User: The target is a putative transmembrane protein from Alphaproteobacteria.

Target sequence, possibly a single domain: MLSALNTARRSDGQGPLVISESLCRAALSHARDLAGQGLVGHRGTDGSTPAMRAPRTGFDGRVLGEVVARAPDHEVSVLRDWLDQPESRAVLLDPQARQMGVARHVTPDGMGWWVLLVGTGGDQG

Starting nanobody, numbered sequentially: QVQLVESGGGLVQAGGTLKLSCAASGSISRFDGMAWYRQAPGKQRELVASIYSNDNTYYADSVKGRFTISKDNAENTLYLRMNSLKPEDTAVYYCKADRMDGSRSSGYWGQGTQVTVSS

Modelled complex:
């Protein structure tokens, strides 16, 4: 995921992202929540937003955006689909973004629940 | 432009109580979430408590049972009531508001208020 996204970002004239472990943990938590809800969206079942969830796992920067998907597909197909949608593309190619976290949760029916967060200003990533 | 101004900080002995306020320059009902953060010297800023537009709350483990977050939409104010204060609660406390626009987030921060808990 990271290498393919950084290739797309470079092609768009943007700087590379680095992995934030705390954003990955926040992404995994929301992916599990989405699977429990059976739908895709940015709100947790508790009413939380991406920017309010990321600090729960220690992310100390600013969350810029979140993209979500439900798909059994390989990560390359999920990234391609996000880049093809204008709103998701704008999040992934945000000029201010410096960190990312991504996670997939797979349910027993084989469905993947994908969450990717982008942020900036994390000092310990 | 949204302005958030914290007040109510100060010096208190361990076991004491403080109530922090965060006054917004406009309606707080338009935010998707509000929160209190704190930062002690030399440490990362950390989430203390959150309240969402559906009035559900979240608390960090270190403050559960001692702190209560609440909001008053009529007064456009966020509150943090802090009971049973400990020296490790000493920090600058920040108010934050979050507004979502589709997949993007916009955050608004106050300037902070100092809380000092003496032993």
């Amino acid at each position: 995921m990271l290498s393919a996204l950084n290739t797309a970002r470079r092609s768009d004239g943007q700087g590379p992202l680095v992995i934030s472990e705390s954003l990955c943990r926040a992404a995994l938590s929301h992916a599990r929540d989405l699977a429990g809800q059976g739908l895709v969206g940015h709100r947790g079942t508790d009413g939380s937003t991406p920017a309010m969830r990321a600090p729960r796992t220690g992310f100390d920067g600013r969350v810029l955006g979140e993209v979500v998907a439900r798909a059994p597909d390989h990560e390359v197909s999920v990234l391609r689909d996000w880049l093809d949608q204008p709103e998701s593309r704008a999040v992934l190619l945000d000029p201010q973004a410096r960190q990312m976290g991504v996670a997939r949760h797979v349910t027993p029916d084989g469905m993947g629940w994908w969450v990717l967060l982008v942020g900036t200003g994390g000092d310990q990533g | 432009q949204v302005q958030l101004v914290e007040s109510g900080g100060g010096l208190v002995q361990a076991g004491g109580t403080l109530k922090l306020s965060c006054a917004a320059s406009g309606s707080i009902s338009r935010f998707d979430g509000m929160a209190w953060y704190r930062q002690a010297p030399g440490k990362q800023r950390e989430l203390v408590a959150s309240i969402y537009s559906n009035d559900n709350t979240y608390y960090a483990d270190s403050v559960k049972g001692r702190f209560t977050i609440s909001k008053d939409n009529a007064e456009n104010t966020l509150y943090l009531r802090m009971n049973s204060l400990k020296p490790e609660d000493t920090a600058v406390y920040y108010c934050k508001a979050d507004r979502m626009d589709g997949s993007r987030s916009s955050g608004y921060w106050g300037q902070g208020t100092q809380v000092t808990v003496s032993s």

Reply: All structures and binding effects discussed here are computed predictions, not measurements.

User: The first round is G107D, in the nanobody's CDR3, where Gly107 makes no steady target contact. What happens?

Reply: The mutation is predicted to be beneficial and enters the parent sequence. Asp107 rests against target Arg62, plausibly helped by their opposite charges, although the nanobody's Arg104 loses contact with target Ala90.

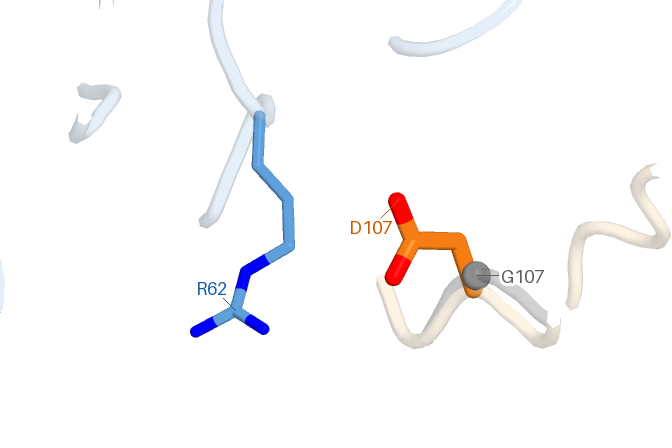
G107D near Arg62, with the old side chain gray, the new one orange and target residues blue. Throughout, dashed lines are the polar contacts of just the one model drawn; only those that persist from model to model count as bonds in the text.

User: What about S103Q? Ser103 in CDR3 hydrogen-bonds to target His42 and Glu87, and pairs backbone to backbone with Glu66.

Reply: It is predicted to be neutral, so serine stays. Glutamine keeps the backbone pairing and trades the other hydrogen bonds for one to target Ser88, apparently an even exchange.

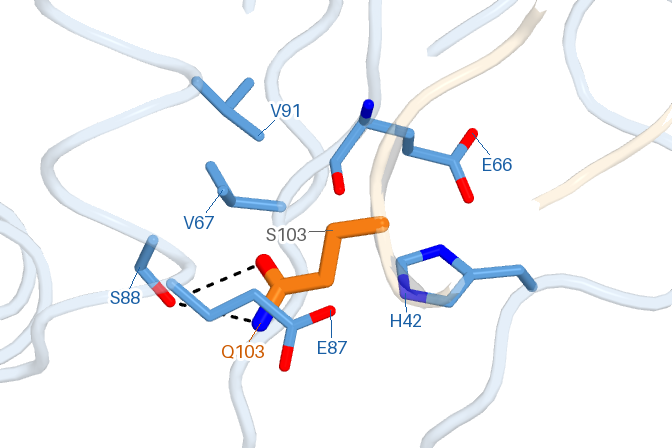
S103Q with target His42, Glu66, Glu87 and Ser88.

User: Next come G33W and S105Q. Gly33 in CDR1 grazes target Met52, and Ser105 in CDR3 pairs with the backbone of target Leu64.

Reply: Predicted binding is far weaker, and both are dropped. No reliable bound arrangement emerges. Tryptophan may be too bulky for glycine's place, but either mutation could be responsible.

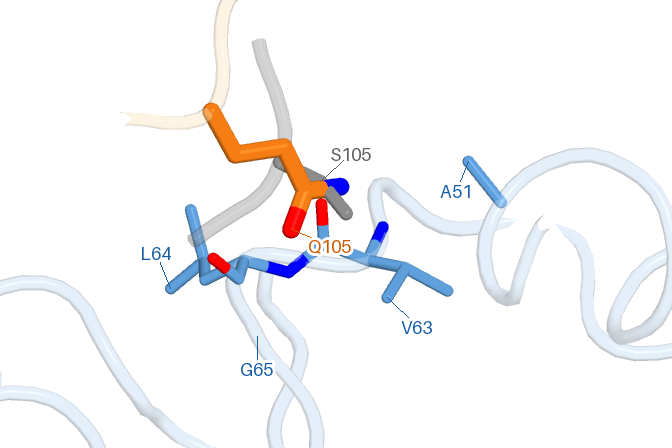
S105Q overlaid on the parent's pose, near target Val63, Leu64 and Gly65.

User: And Y52S with S105L? Tyr52 in CDR2 lies against target Gly47, Ser48 and Met52 and hydrogen-bonds to Arg56, while Ser105 has its backbone pairing.

Reply: The pair comes out ahead in the prediction and joins the parent sequence. Ser52 gives up target Ser48 and Arg56 but hydrogen-bonds to the Asp46 backbone. Leu105 keeps the pairing and adds contact with target Pro50, Leu64 and Gly65. A closer loop fit or more buried nonpolar surface could explain the gain.

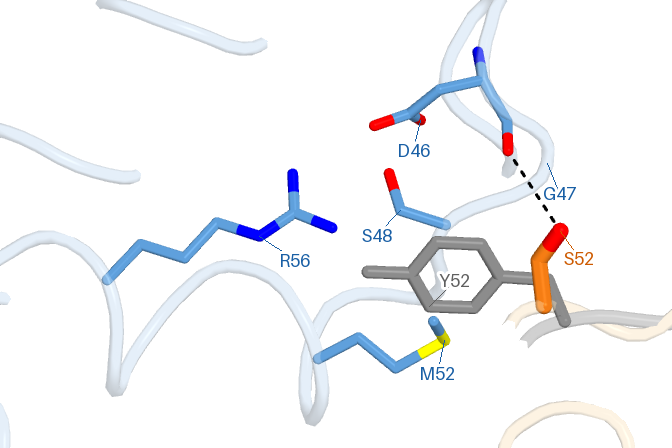
Y52S with target Asp46, Gly47, Met52 and Arg56.

User: How do S103H and L105V fare? Ser103 now hydrogen-bonds to target His42 and Glu66, and Leu105 has the contacts just described.

Reply: Predicted affinity is higher, and both are carried forward. His103 keeps the bond to target His42 and the Glu66 backbone pairing, while nestling against Glu87 and Ser88. Val105 sits against target Val63 and Leu64, still backbone-paired. Valine's preference for strands may suit this pairing, though neither mutation can be credited alone.

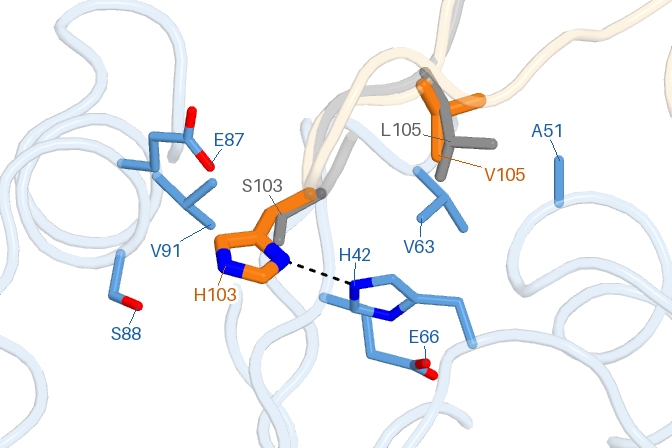
S103H and L105V with target His42, Val63, Glu66, Glu87 and Ser88.

User: Now D32E and M100I. Asp32 in CDR1 forms a salt bridge with target Arg43, and Met100 in CDR3 touches target His42, Thr49 and Pro50.

Reply: Together they are predicted to be deleterious and are left out. Glu32 touches target Arg43 and Thr49 without the salt bridge, while Ile100 keeps methionine's partners. The longer acid may misplace its charge, or branched isoleucine may fit less well.

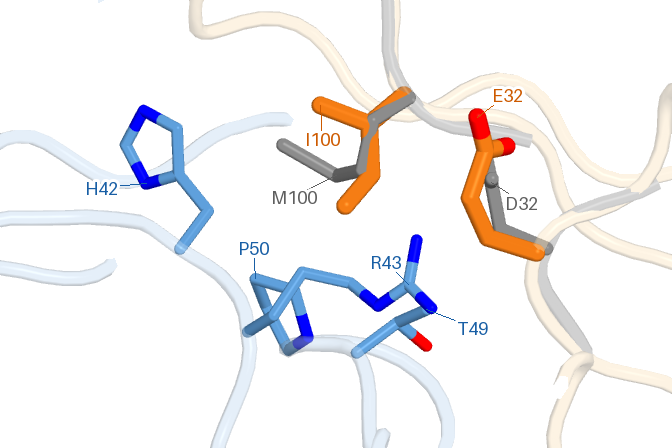
D32E and M100I with target His42, Arg43, Thr49 and Pro50.

User: What of D32R with R104Y? Asp32 pairs with target Arg43. Arg104 in CDR3 again hydrogen-bonds to the backbone of target Ala90, and forms a salt bridge with Asp94.

Reply: This variant comes out far behind in the prediction, with no trustworthy placement on the target. It removes the charges behind both salt bridges and probably sets a positive charge against target Arg43. Neither mutation is kept.

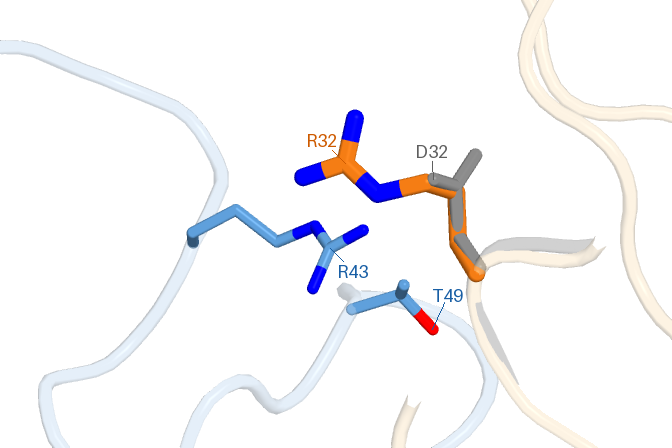
D32R overlaid on the parent's pose, near target Arg43 and Thr49.

User: The next round is N56L. Asn56 in CDR2 leans on target Asp46 and hydrogen-bonds to its backbone.

Reply: Predicted binding is weaker, so asparagine stays. Leucine still touches target Asp46, but its side chain cannot hydrogen-bond, and the nanobody's Ser52 loses its bond there too. This loop seems to want a polar partner.

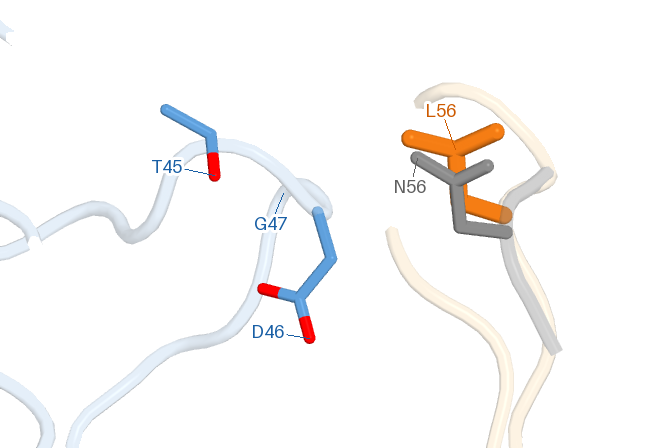
N56L with target Thr45, Asp46 and Gly47.

User: And S52T plus R104M? Ser52 bonds to the target's Asp46 backbone and touches Gly47 and Met52, while Arg104 holds target Ala90 and Asp94.

Reply: Predicted affinity is lower, and the parent sequence stands. Thr52 keeps target Gly47 and Met52 but lacks the hydrogen bond. Met104 meets target Val91 instead of arginine's partners. Nonpolar contact apparently fails to replace the lost polar links.

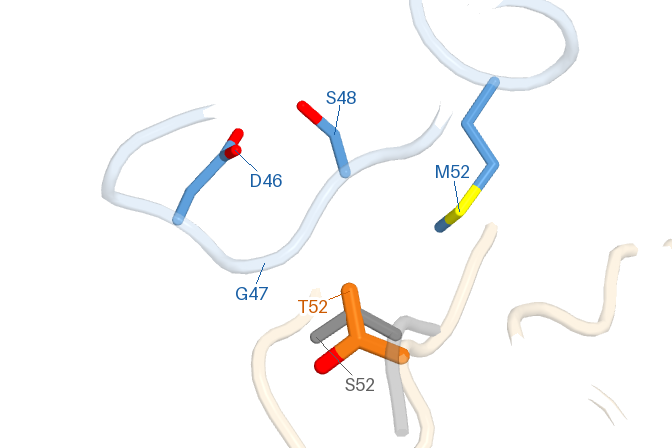
S52T with target Asp46, Gly47 and Met52.

User: What does N54S do? Asn54 in CDR2 only brushes target Asp46 and Gly47.

Reply: It is predicted to be neutral and is not adopted. Serine is just as loosely engaged, suggesting that this side chain contributes little.

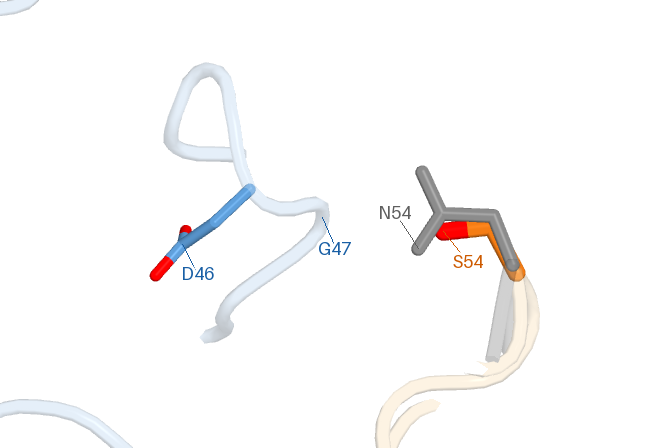
N54S beside target Asp46 and Gly47.

User: Then N54Q with H103N? Asn54 has that glancing contact, and His103 engages target His42, Glu66, Glu87 and Ser88.

Reply: Predicted binding is about the same, so the parent sequence is unchanged. Gln54 reaches target Gly47. Asn103 loses target Glu87 and Ser88 but keeps the His42 hydrogen bond and Glu66 pairing, suggesting that histidine's ring is dispensable, unless the mutations offset each other.

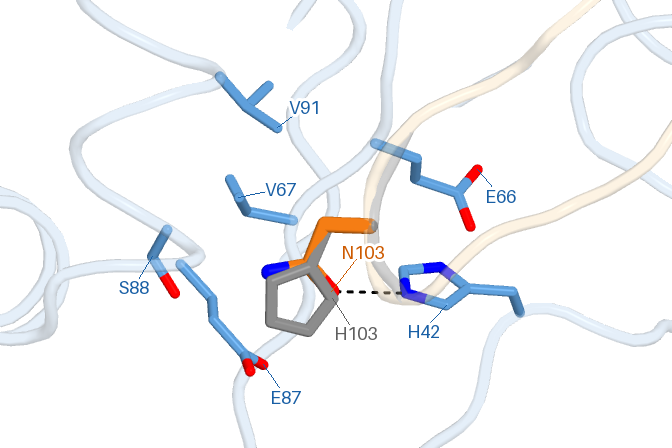
H103N with target His42, Glu66, Glu87 and Ser88.

User: How about N56D and D98P? Asn56 bonds to the target's Asp46 backbone. Asp98 in CDR3 hydrogen-bonds to target Thr49 and touches Ala51.

Reply: They are predicted to be strongly deleterious and are discarded. Both hydrogen bonds disappear, leaving Asp56 against target Asp46 and Pro98 against target Ala51. Like charges may repel at the first site, and proline may distort CDR3 at the second.

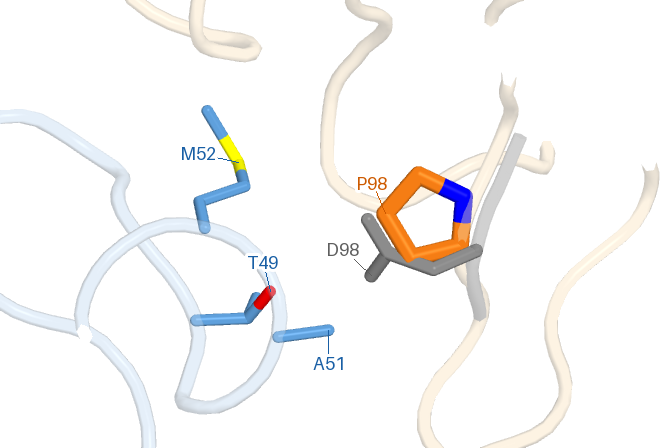
D98P with target Thr49, Ala51 and Met52.

User: Next are S52D and R104K. Ser52 bonds to the target's Asp46 backbone, and Arg104 links to target Ala90 and Asp94.

Reply: Predicted affinity is much lower, so neither is retained. Asp52 loses the hydrogen bond and brings negative charge near target Asp46. Lys104 touches target Ala90 with no hydrogen bond or salt bridge, hinting that arginine's reach and shape matter beyond its charge.

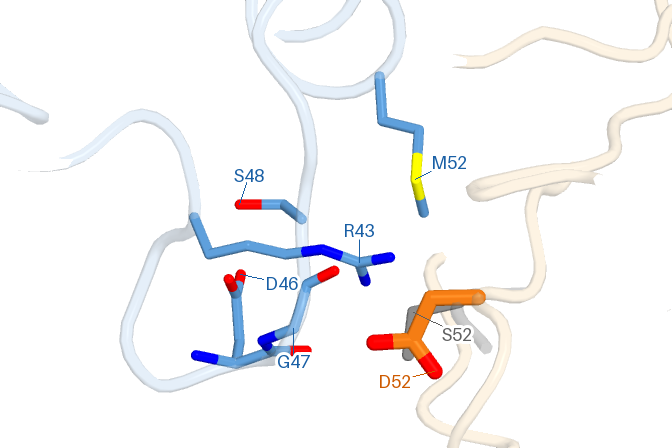
S52D with target Asp46, Gly47 and Met52.

User: What about N56T with R104N, again replacing the partners of target Asp46 and of target Ala90 and Asp94?

Reply: Predicted binding is far weaker, and both are set aside. Thr56 preserves asparagine's contacts, hydrogen bond included, whereas Asn104 only skims target Leu64, Gly65 and Val91. That points to the loss of arginine, though the mutation is not tested alone.

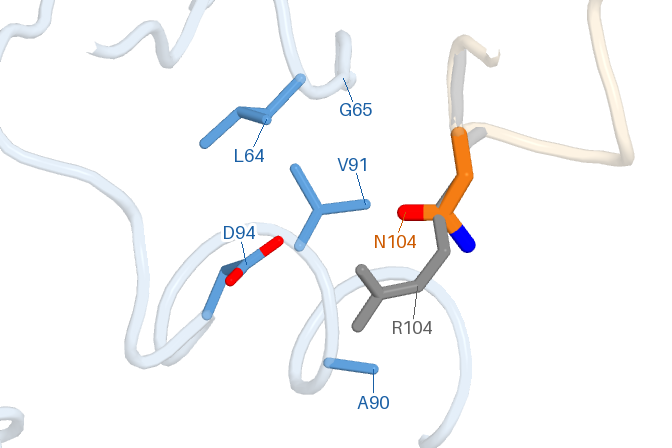
R104N with target Leu64, Ala90, Val91 and Asp94.

User: And N54Y with Y58H? Asn54 grazes target Asp46 and Gly47, and Tyr58 in CDR2 lies against target Arg56.

Reply: The pair comes out about level in the prediction and is not taken up. Tyr54 makes fuller contact with target Asp46 and Gly47, and His58 still meets target Arg56. Both positions appear tolerant.

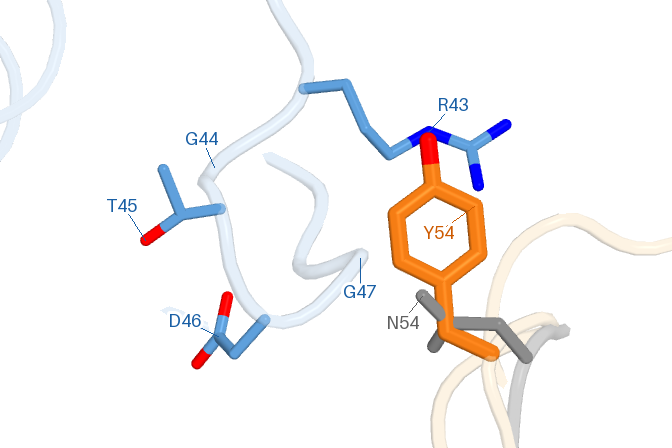
N54Y with target Asp46 and Gly47.

User: Which design is best overall, and what does this target want?

Reply: The best carries Y52S, S103H, S105V and G107D, and its predicted binding is far stronger than the starting nanobody's.

Final sequence: QVQLVESGGGLVQAGGTLKLSCAASGSISRFDGMAWYRQAPGKQRELVASISSNDNTYYADSVKGRFTISKDNAENTLYLRMNSLKPEDTAVYYCKADRMDGHRVSDYWGQGTQVTVSS

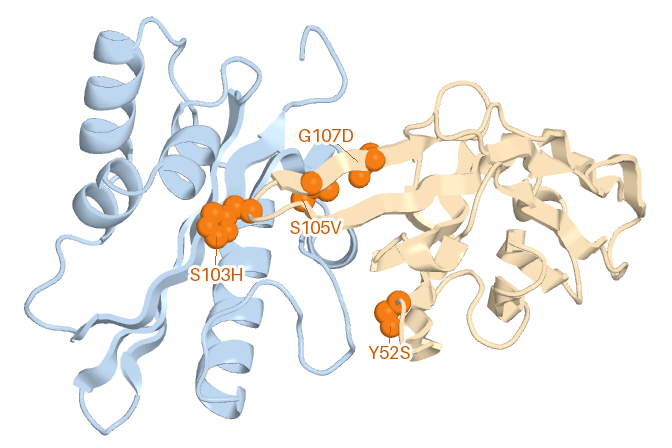
The final complex, with the target pale blue, the nanobody pale orange and mutated side chains as orange spheres.

The predictions favor a CDR3 that pairs with the target's backbone at Leu64 and Glu66, with a nonpolar residue such as valine at 105 and a polar one at 103 facing target His42. Met100 covers target Thr49 and Pro50, and Asp98 hydrogen-bonds to Thr49. They also favor complementary charges: Asp32 for target Arg43, Asp107 near target Arg62, and Arg104 for target Asp94. In CDR2, small, uncharged hydrogen-bond donors, Ser52 and Asn56, suit the target's Asp46 backbone, while position 54 accepts varied side chains.

The predictions disfavor leucine at 56 and, on evidence from paired mutations only, acids at 52 or 56, tryptophan at 33, proline at 98, and replacing Asp32 or Arg104.